# Mutations in a minibinder against SixA

The target was the phosphohistidine phosphatase SixA from Gammaproteobacteria.

Target sequence: MKSVLYLMRHATADVRNSQVDEADRCLNEKGRLQARRVAAFMQKQGLIPDRIFCSPHTKAMQTAALVRKDLAVKVQVEEWPCLLPSVAATEAKTYLFSQLQNDEAVLLVGHEPELALLVNELLGLDKIFLELKKASLTCLELDLAATVPVRLAWSVPAKFM

Starting binder sequence: MTFEELLQEFRDIEINFGPDADPDDMLRLSRELLEDMDDNEQDRRELEAVIEILEEFIREQRQ

Predicted starting complex, target first:
Amino acid sequence: MKSVLYLMRHATADVRNSQVDEADRCLNEKGRLQARRVAAFMQKQGLIPDRIFCSPHTKAMQTAALVRKDLAVKVQVEEWPCLLPSVAATEAKTYLFSQLQNDEAVLLVGHEPELALLVNELLGLDKIFLELKKASLTCLELDLAATVPVRLAWSVPAKFM
Amino acid sequence: MTFEELLQEFRDIEINFGPDADPDDMLRLSRELLEDMDDNEQDRRELEAVIEILEEFIREQRQ
């Protein structure tokens, strides 16, 4: 199986507020601009996912929706509970592999440290060496028949997009 | 300079490439990033400096 996996940390949300549940925090204006810049980068580089998955948290859904809209991805964003905070990387990996199709490019929108832990799990690393900034984009290349089945292609923070 | 040292220069500015990355692909992506990035002067200078290092690495490989 060959696939391309893009991982994006949700963009900047409103300041924490005891009046709003963490799951319900929305993107702020900075976060919306970040998401649109990432989408513009992806469009210019031809990095068009076939499907987009996100954590059910509002900020992750909003991030994914902006990217989907700007890239004109036809399939609706699908929410994956395995991308929620505090879900183990092994559970997210297992579900991801149950859903991946051959020759598919997918985008996952999630949280830290869960995305960095998922990257480590996929690469077979014992410790986190990446710190994923809000709205950063990471590209992994999967070829399960290869000697090295998962490779880090690149990881770029939004400020260089 | 070694390829690992080059990868560290990119990591110092929060850009990561895998150990199997092709230097020519890295240069193409880095130049495209520089072309489209925000007008932040410090961030631009950081990326330009690392691109110069990558260009020198490529030149040395071709000798």

All structures were predicted, and every effect on binding was computed from those models rather than measured.

## N16D

In the starting design, the loop mutation N16D was expected to reduce affinity sharply. N16 had rested against target L130 and formed a backbone hydrogen bond with target S155, whereas the variant had no reliable placement. Aspartate is about the size of asparagine, so its negative charge was the likely problem.

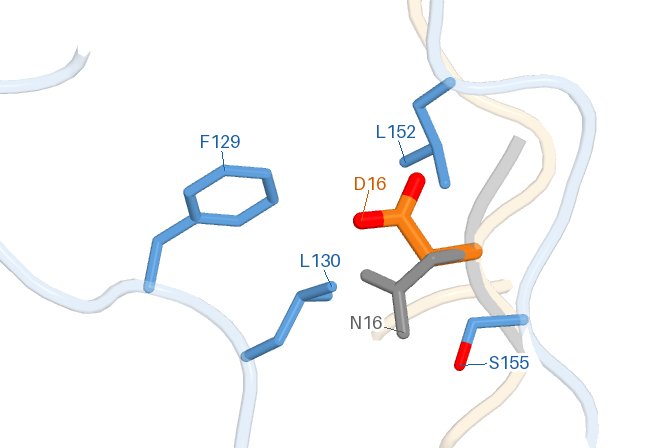
N16D overlaid on the starting pose, with the old side chain gray, the new one orange, and target F129, L130, L152 and S155 blue. The close-ups each come from a single predicted structure, whose polar contacts are dashed; the description keeps to bonds found in a majority of the models.

## R28T

Predicted affinity fell steeply with R28T, in helix 2 of the starting design. R28 had only grazed target Q45, which did not explain why the bound position became uncertain. Threonine, branched close to the backbone, may have destabilized the helix.

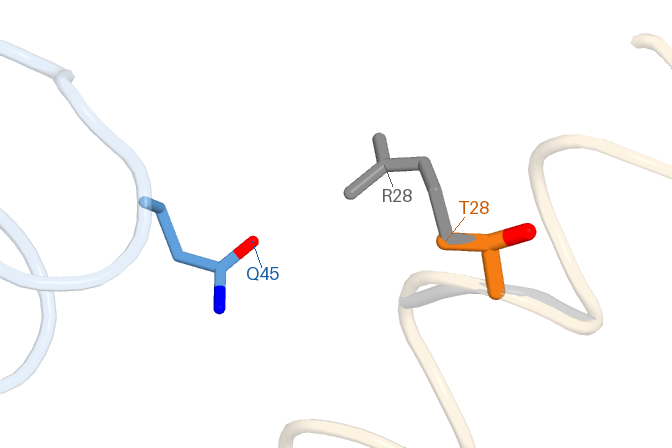
R28T overlaid on the starting pose beside target Q45.

## E32D and E35R

Together, E32D and E35R in helix 2 were expected to enhance affinity greatly, and this variant became the current lead. The shorter D32 kept the hydrogen bond and packing with target Q45. E35 had formed a salt bridge with target K44, while R35 found no lasting partner. These contacts did not account for the gain, and neither mutation was tested alone.

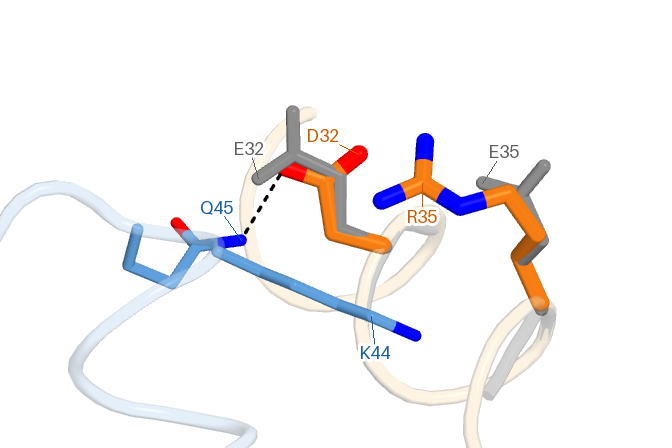
E32D and E35R with target K44 and Q45.

## N16D with D32 and R35 in place

Repeated on the current lead, N16D was again expected to hurt badly. Where N16 had engaged target L130 and S155, the variant gave no dependable complex. The helix 2 changes apparently could not offset an acid in this loop.

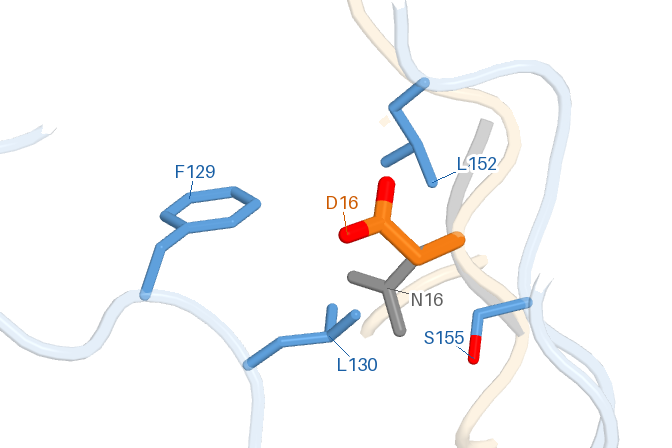
N16D superimposed on the lead's pose near target F129, L130, L152 and S155.

## M37V

M37V, in the binder loop after helix 2, lowered predicted affinity. Both methionine and valine touched target F160, so the contact itself survived. The shorter, stiffer valine probably fitted the aromatic ring less closely.

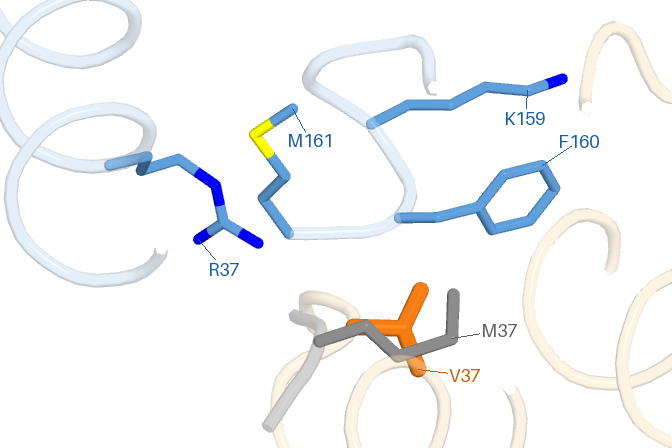
Binder M37V with target R37, K159, F160 and M161.

## F17W

The loop mutation F17W left predicted affinity about the same and was not carried forward. Tryptophan lay against target W154 as phenylalanine had, suggesting room for a larger ring. Elsewhere, binder D20 gained a salt bridge with target R151 and binder L33 lost contact with target F160, changes that may have offset each other.

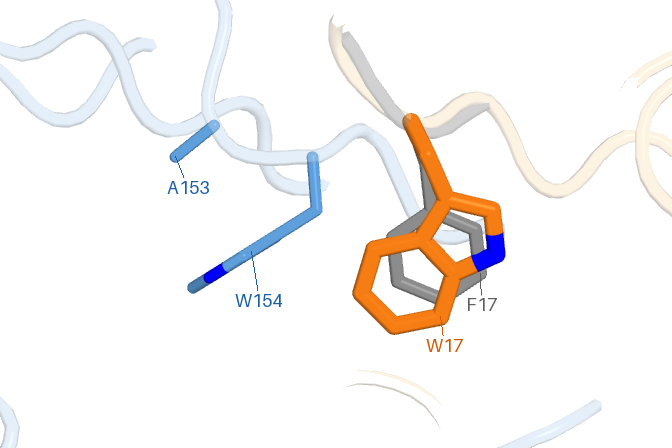
F17W beside target A153 and W154.

## I13M and D43S

Combining I13M in helix 1 with D43S in helix 3 caused a large drop in predicted affinity. M13 still met target F160, as I13 had. D43 had packed against target K159 and paired with its charge, but S43 touched target F160 instead, and binder E46 also lost its bridge to that lysine. Losing both salt bridges was a plausible cause, although I13M may have contributed.

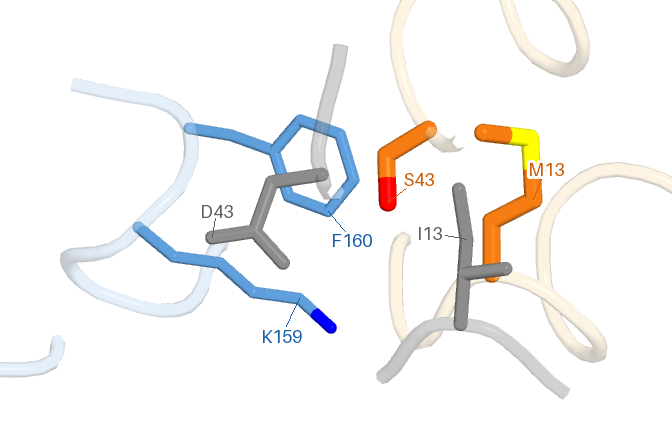
I13M and D43S with target K159 and F160.

## R11S

R11S in helix 1 was expected to hurt considerably. In the current lead, R11 leaned on target F129, while the small serine made no persistent contact. Target K159 also exchanged partners, gaining a salt bridge with binder E14 and losing the one with E46. Serine was probably too short to replace arginine against the ring.

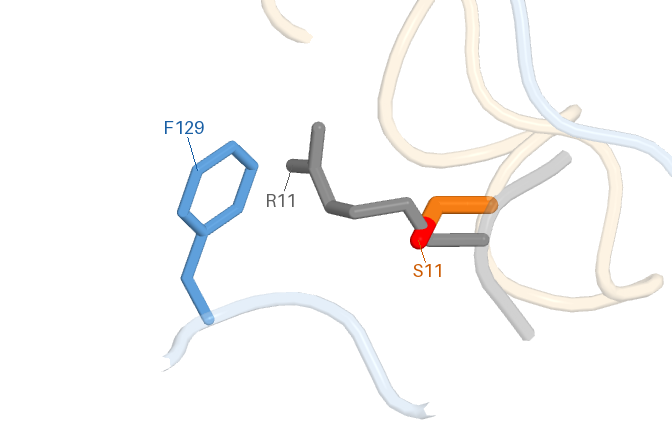
R11S beside target F129.

## L47I

Predicted affinity dropped sharply with L47I in helix 3. L47 had sat against target F160, and the variant could not be docked with confidence. The two side chains are equal in size and both hydrophobic, so the position of the branch likely mattered, for either that contact or the binder's own packing.

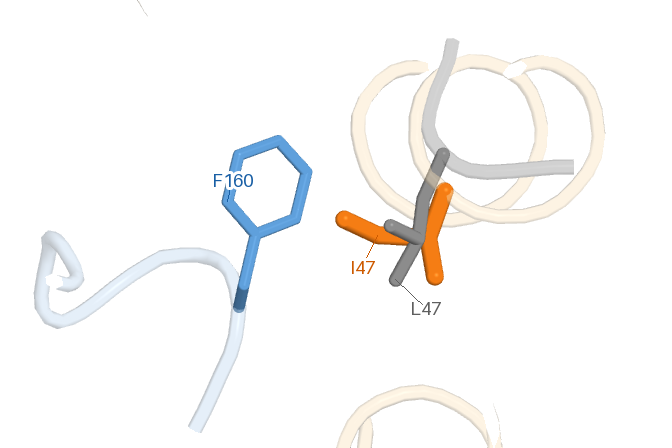
L47I placed on the lead's pose beside target F160.

## R11F

Introducing R11F into helix 1 was expected to reduce affinity greatly. No trustworthy bound arrangement emerged to replace the one in which R11 touched target F129. Two phenyl rings can pack well, but hydrophobic bulk alone seemed insufficient here.

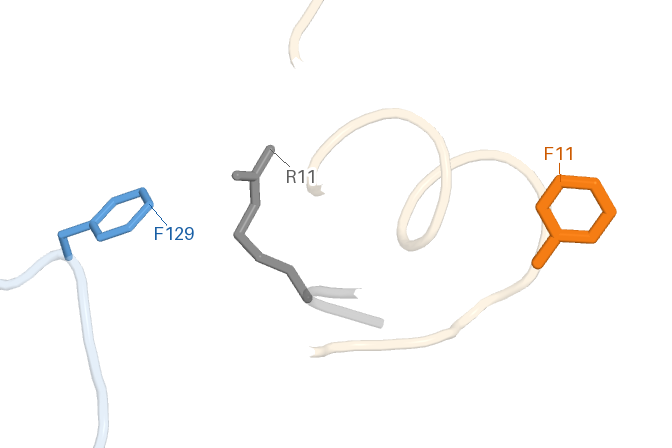
R11F overlaid on the lead's pose beside target F129.

## I15Y

The loop mutation I15Y sent predicted affinity far below that of the current lead. I15 had been one of several hydrophobic binder residues around target F160, and with tyrosine the binding mode was unresolved. A large ring bearing a hydroxyl may not have fitted that cluster.

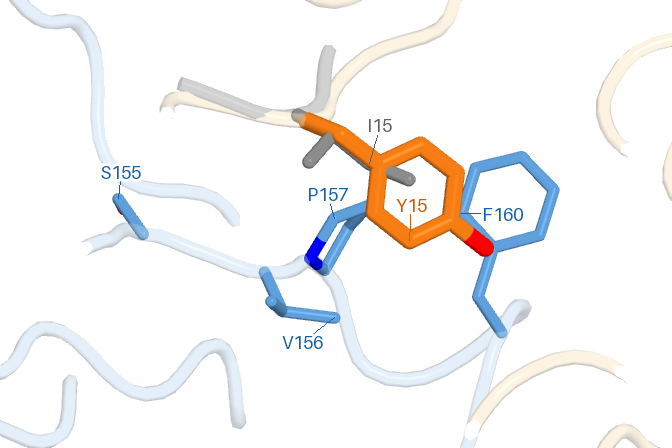
I15Y superimposed on the lead's pose with target S155, V156, P157 and F160.

## R11E and M37I

R11E in helix 1 and M37I in the loop after helix 2 were jointly expected to hurt severely. The original residues had contacted target F129 and F160, respectively, and the variant lacked a credible placement. Charge reversal at position 11 or branching at position 37 could have been responsible, since both positions had been sensitive to single mutations.

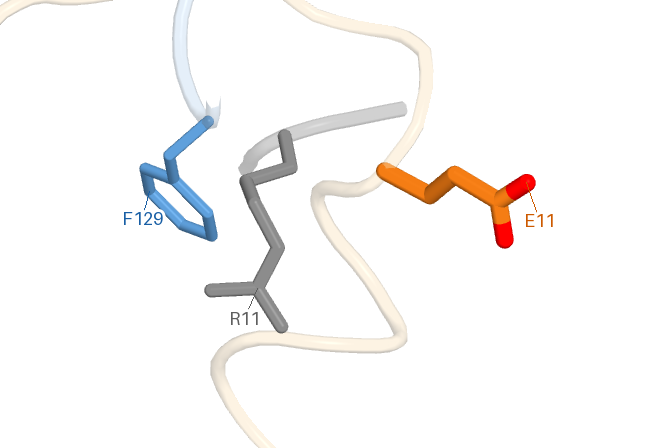
R11E placed on the lead's pose beside target F129.

## R11Y

With R11Y, predicted affinity again fell steeply. The model could not settle on a complex, so no counterpart to the arginine's contact with target F129 could be assigned. Serine, phenylalanine and tyrosine had each fared poorly alone, suggesting a need for arginine's flexible length, its positive charge, or both.

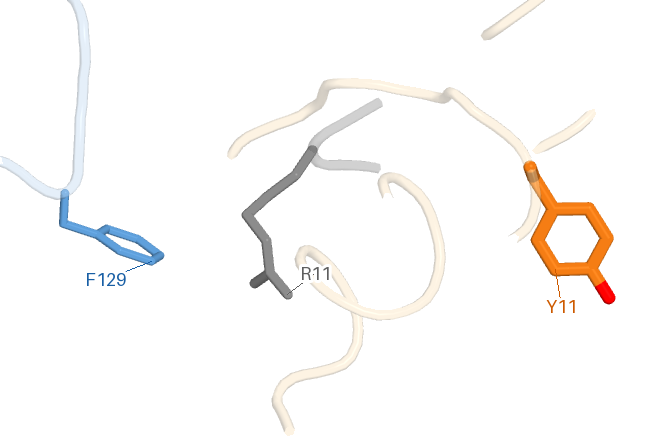
R11Y overlaid on the lead's pose beside target F129.

## F17M

F17M in the binder loop was expected to cost a great deal of affinity. F17 had packed against target W154, whereas the methionine variant had no well-defined position on the target. Given that tryptophan was tolerated, this site appeared to favor a flat aromatic face over a flexible hydrophobic chain.

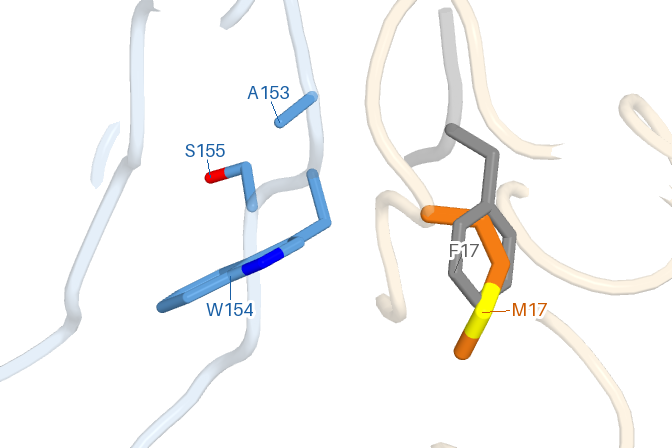
F17M superimposed on the lead's pose near target A153, W154 and S155.

## N16H

Predicted affinity rose with the loop mutation N16H, which joined D32 and R35 in the current lead. H16 preserved the contact with target L130 and the backbone hydrogen bond with target S155, and added packing against that serine. Binder E14 gained packing against target K133, while binder L33 lost touch with target F160. The imidazole ring probably offered more surface while remaining polar and avoiding aspartate's negative charge.

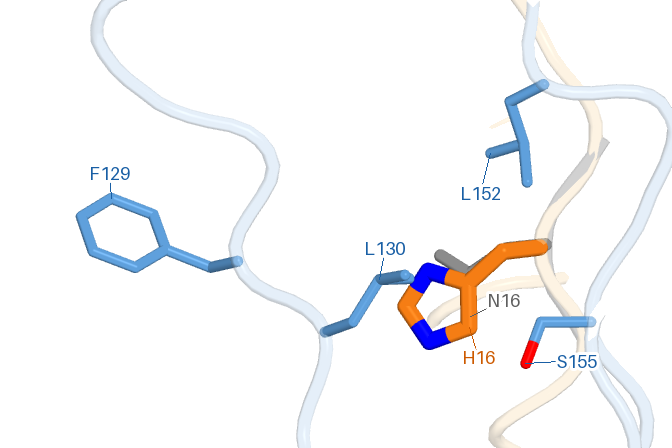
N16H with target F129, L130, L152 and S155.

## H16V and G18W

The paired loop mutations H16V and G18W were expected to reduce affinity sharply relative to the new lead. V16 retained the histidine's contacts and also reached target F129. W18 spread across target L123, L125, F129 and L152, but lost the backbone hydrogen bond that G18 had made with L152. Glycine may have allowed a loop shape worth more than the added packing, though the two mutations were not separated.

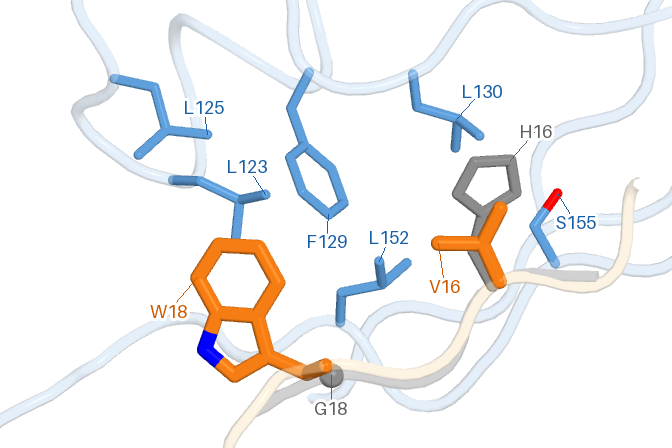
H16V and G18W with target L123, L125, F129, L130, L152 and S155.

## The final design and what SixA favors

The best design carried N16H, E32D and E35R. Its interface was modelled with confidence, and its predicted affinity was far above that of the start.

Final binder sequence: MTFEELLQEFRDIEIHFGPDADPDDMLRLSRDLLRDMDDNEQDRRELEAVIEILEEFIREQRQ

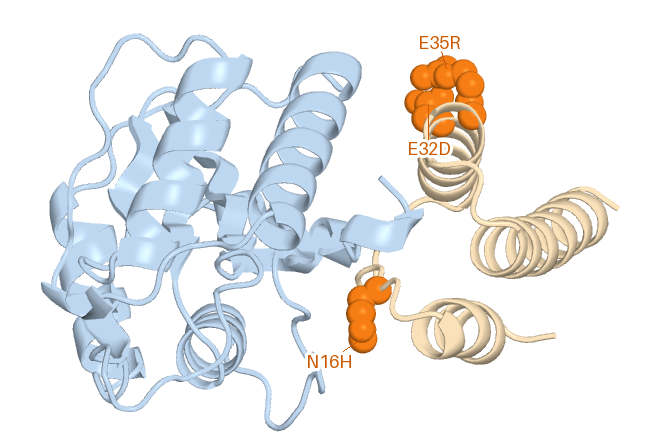
The final complex, with the target pale blue, the binder pale orange, and the side chains changed by N16H, E32D and E35R as orange spheres.

The predictions favored a binder loop that hydrogen-bonded through its backbone at positions 16 and 18 to target S155 and L152. Histidine was the best residue tried at 16, an aromatic ring suited 17 against target W154, and glycine remained at 18. Target F160 was surrounded by hydrophobic binder residues I13, I15, M37 and L47, while binder L29 and L33 covered target F41.

Around these contacts, the favored design paired acids with the target's basic residues: binder E14 with K133, D38 with R37, and D43 and E46 with K159. It also kept arginines at binder positions 11 and 28, and the combination of D32, hydrogen-bonded to target Q45, with R35.

The predictions argued against aspartate at binder position 16, methionine at 17, tyrosine at 15, replacing R11, and the β-branched substitutions tried at 28, 37 and 47. Removing the acid at 43 and adding bulk at 18 also looked unfavorable, although each was seen only alongside another mutation.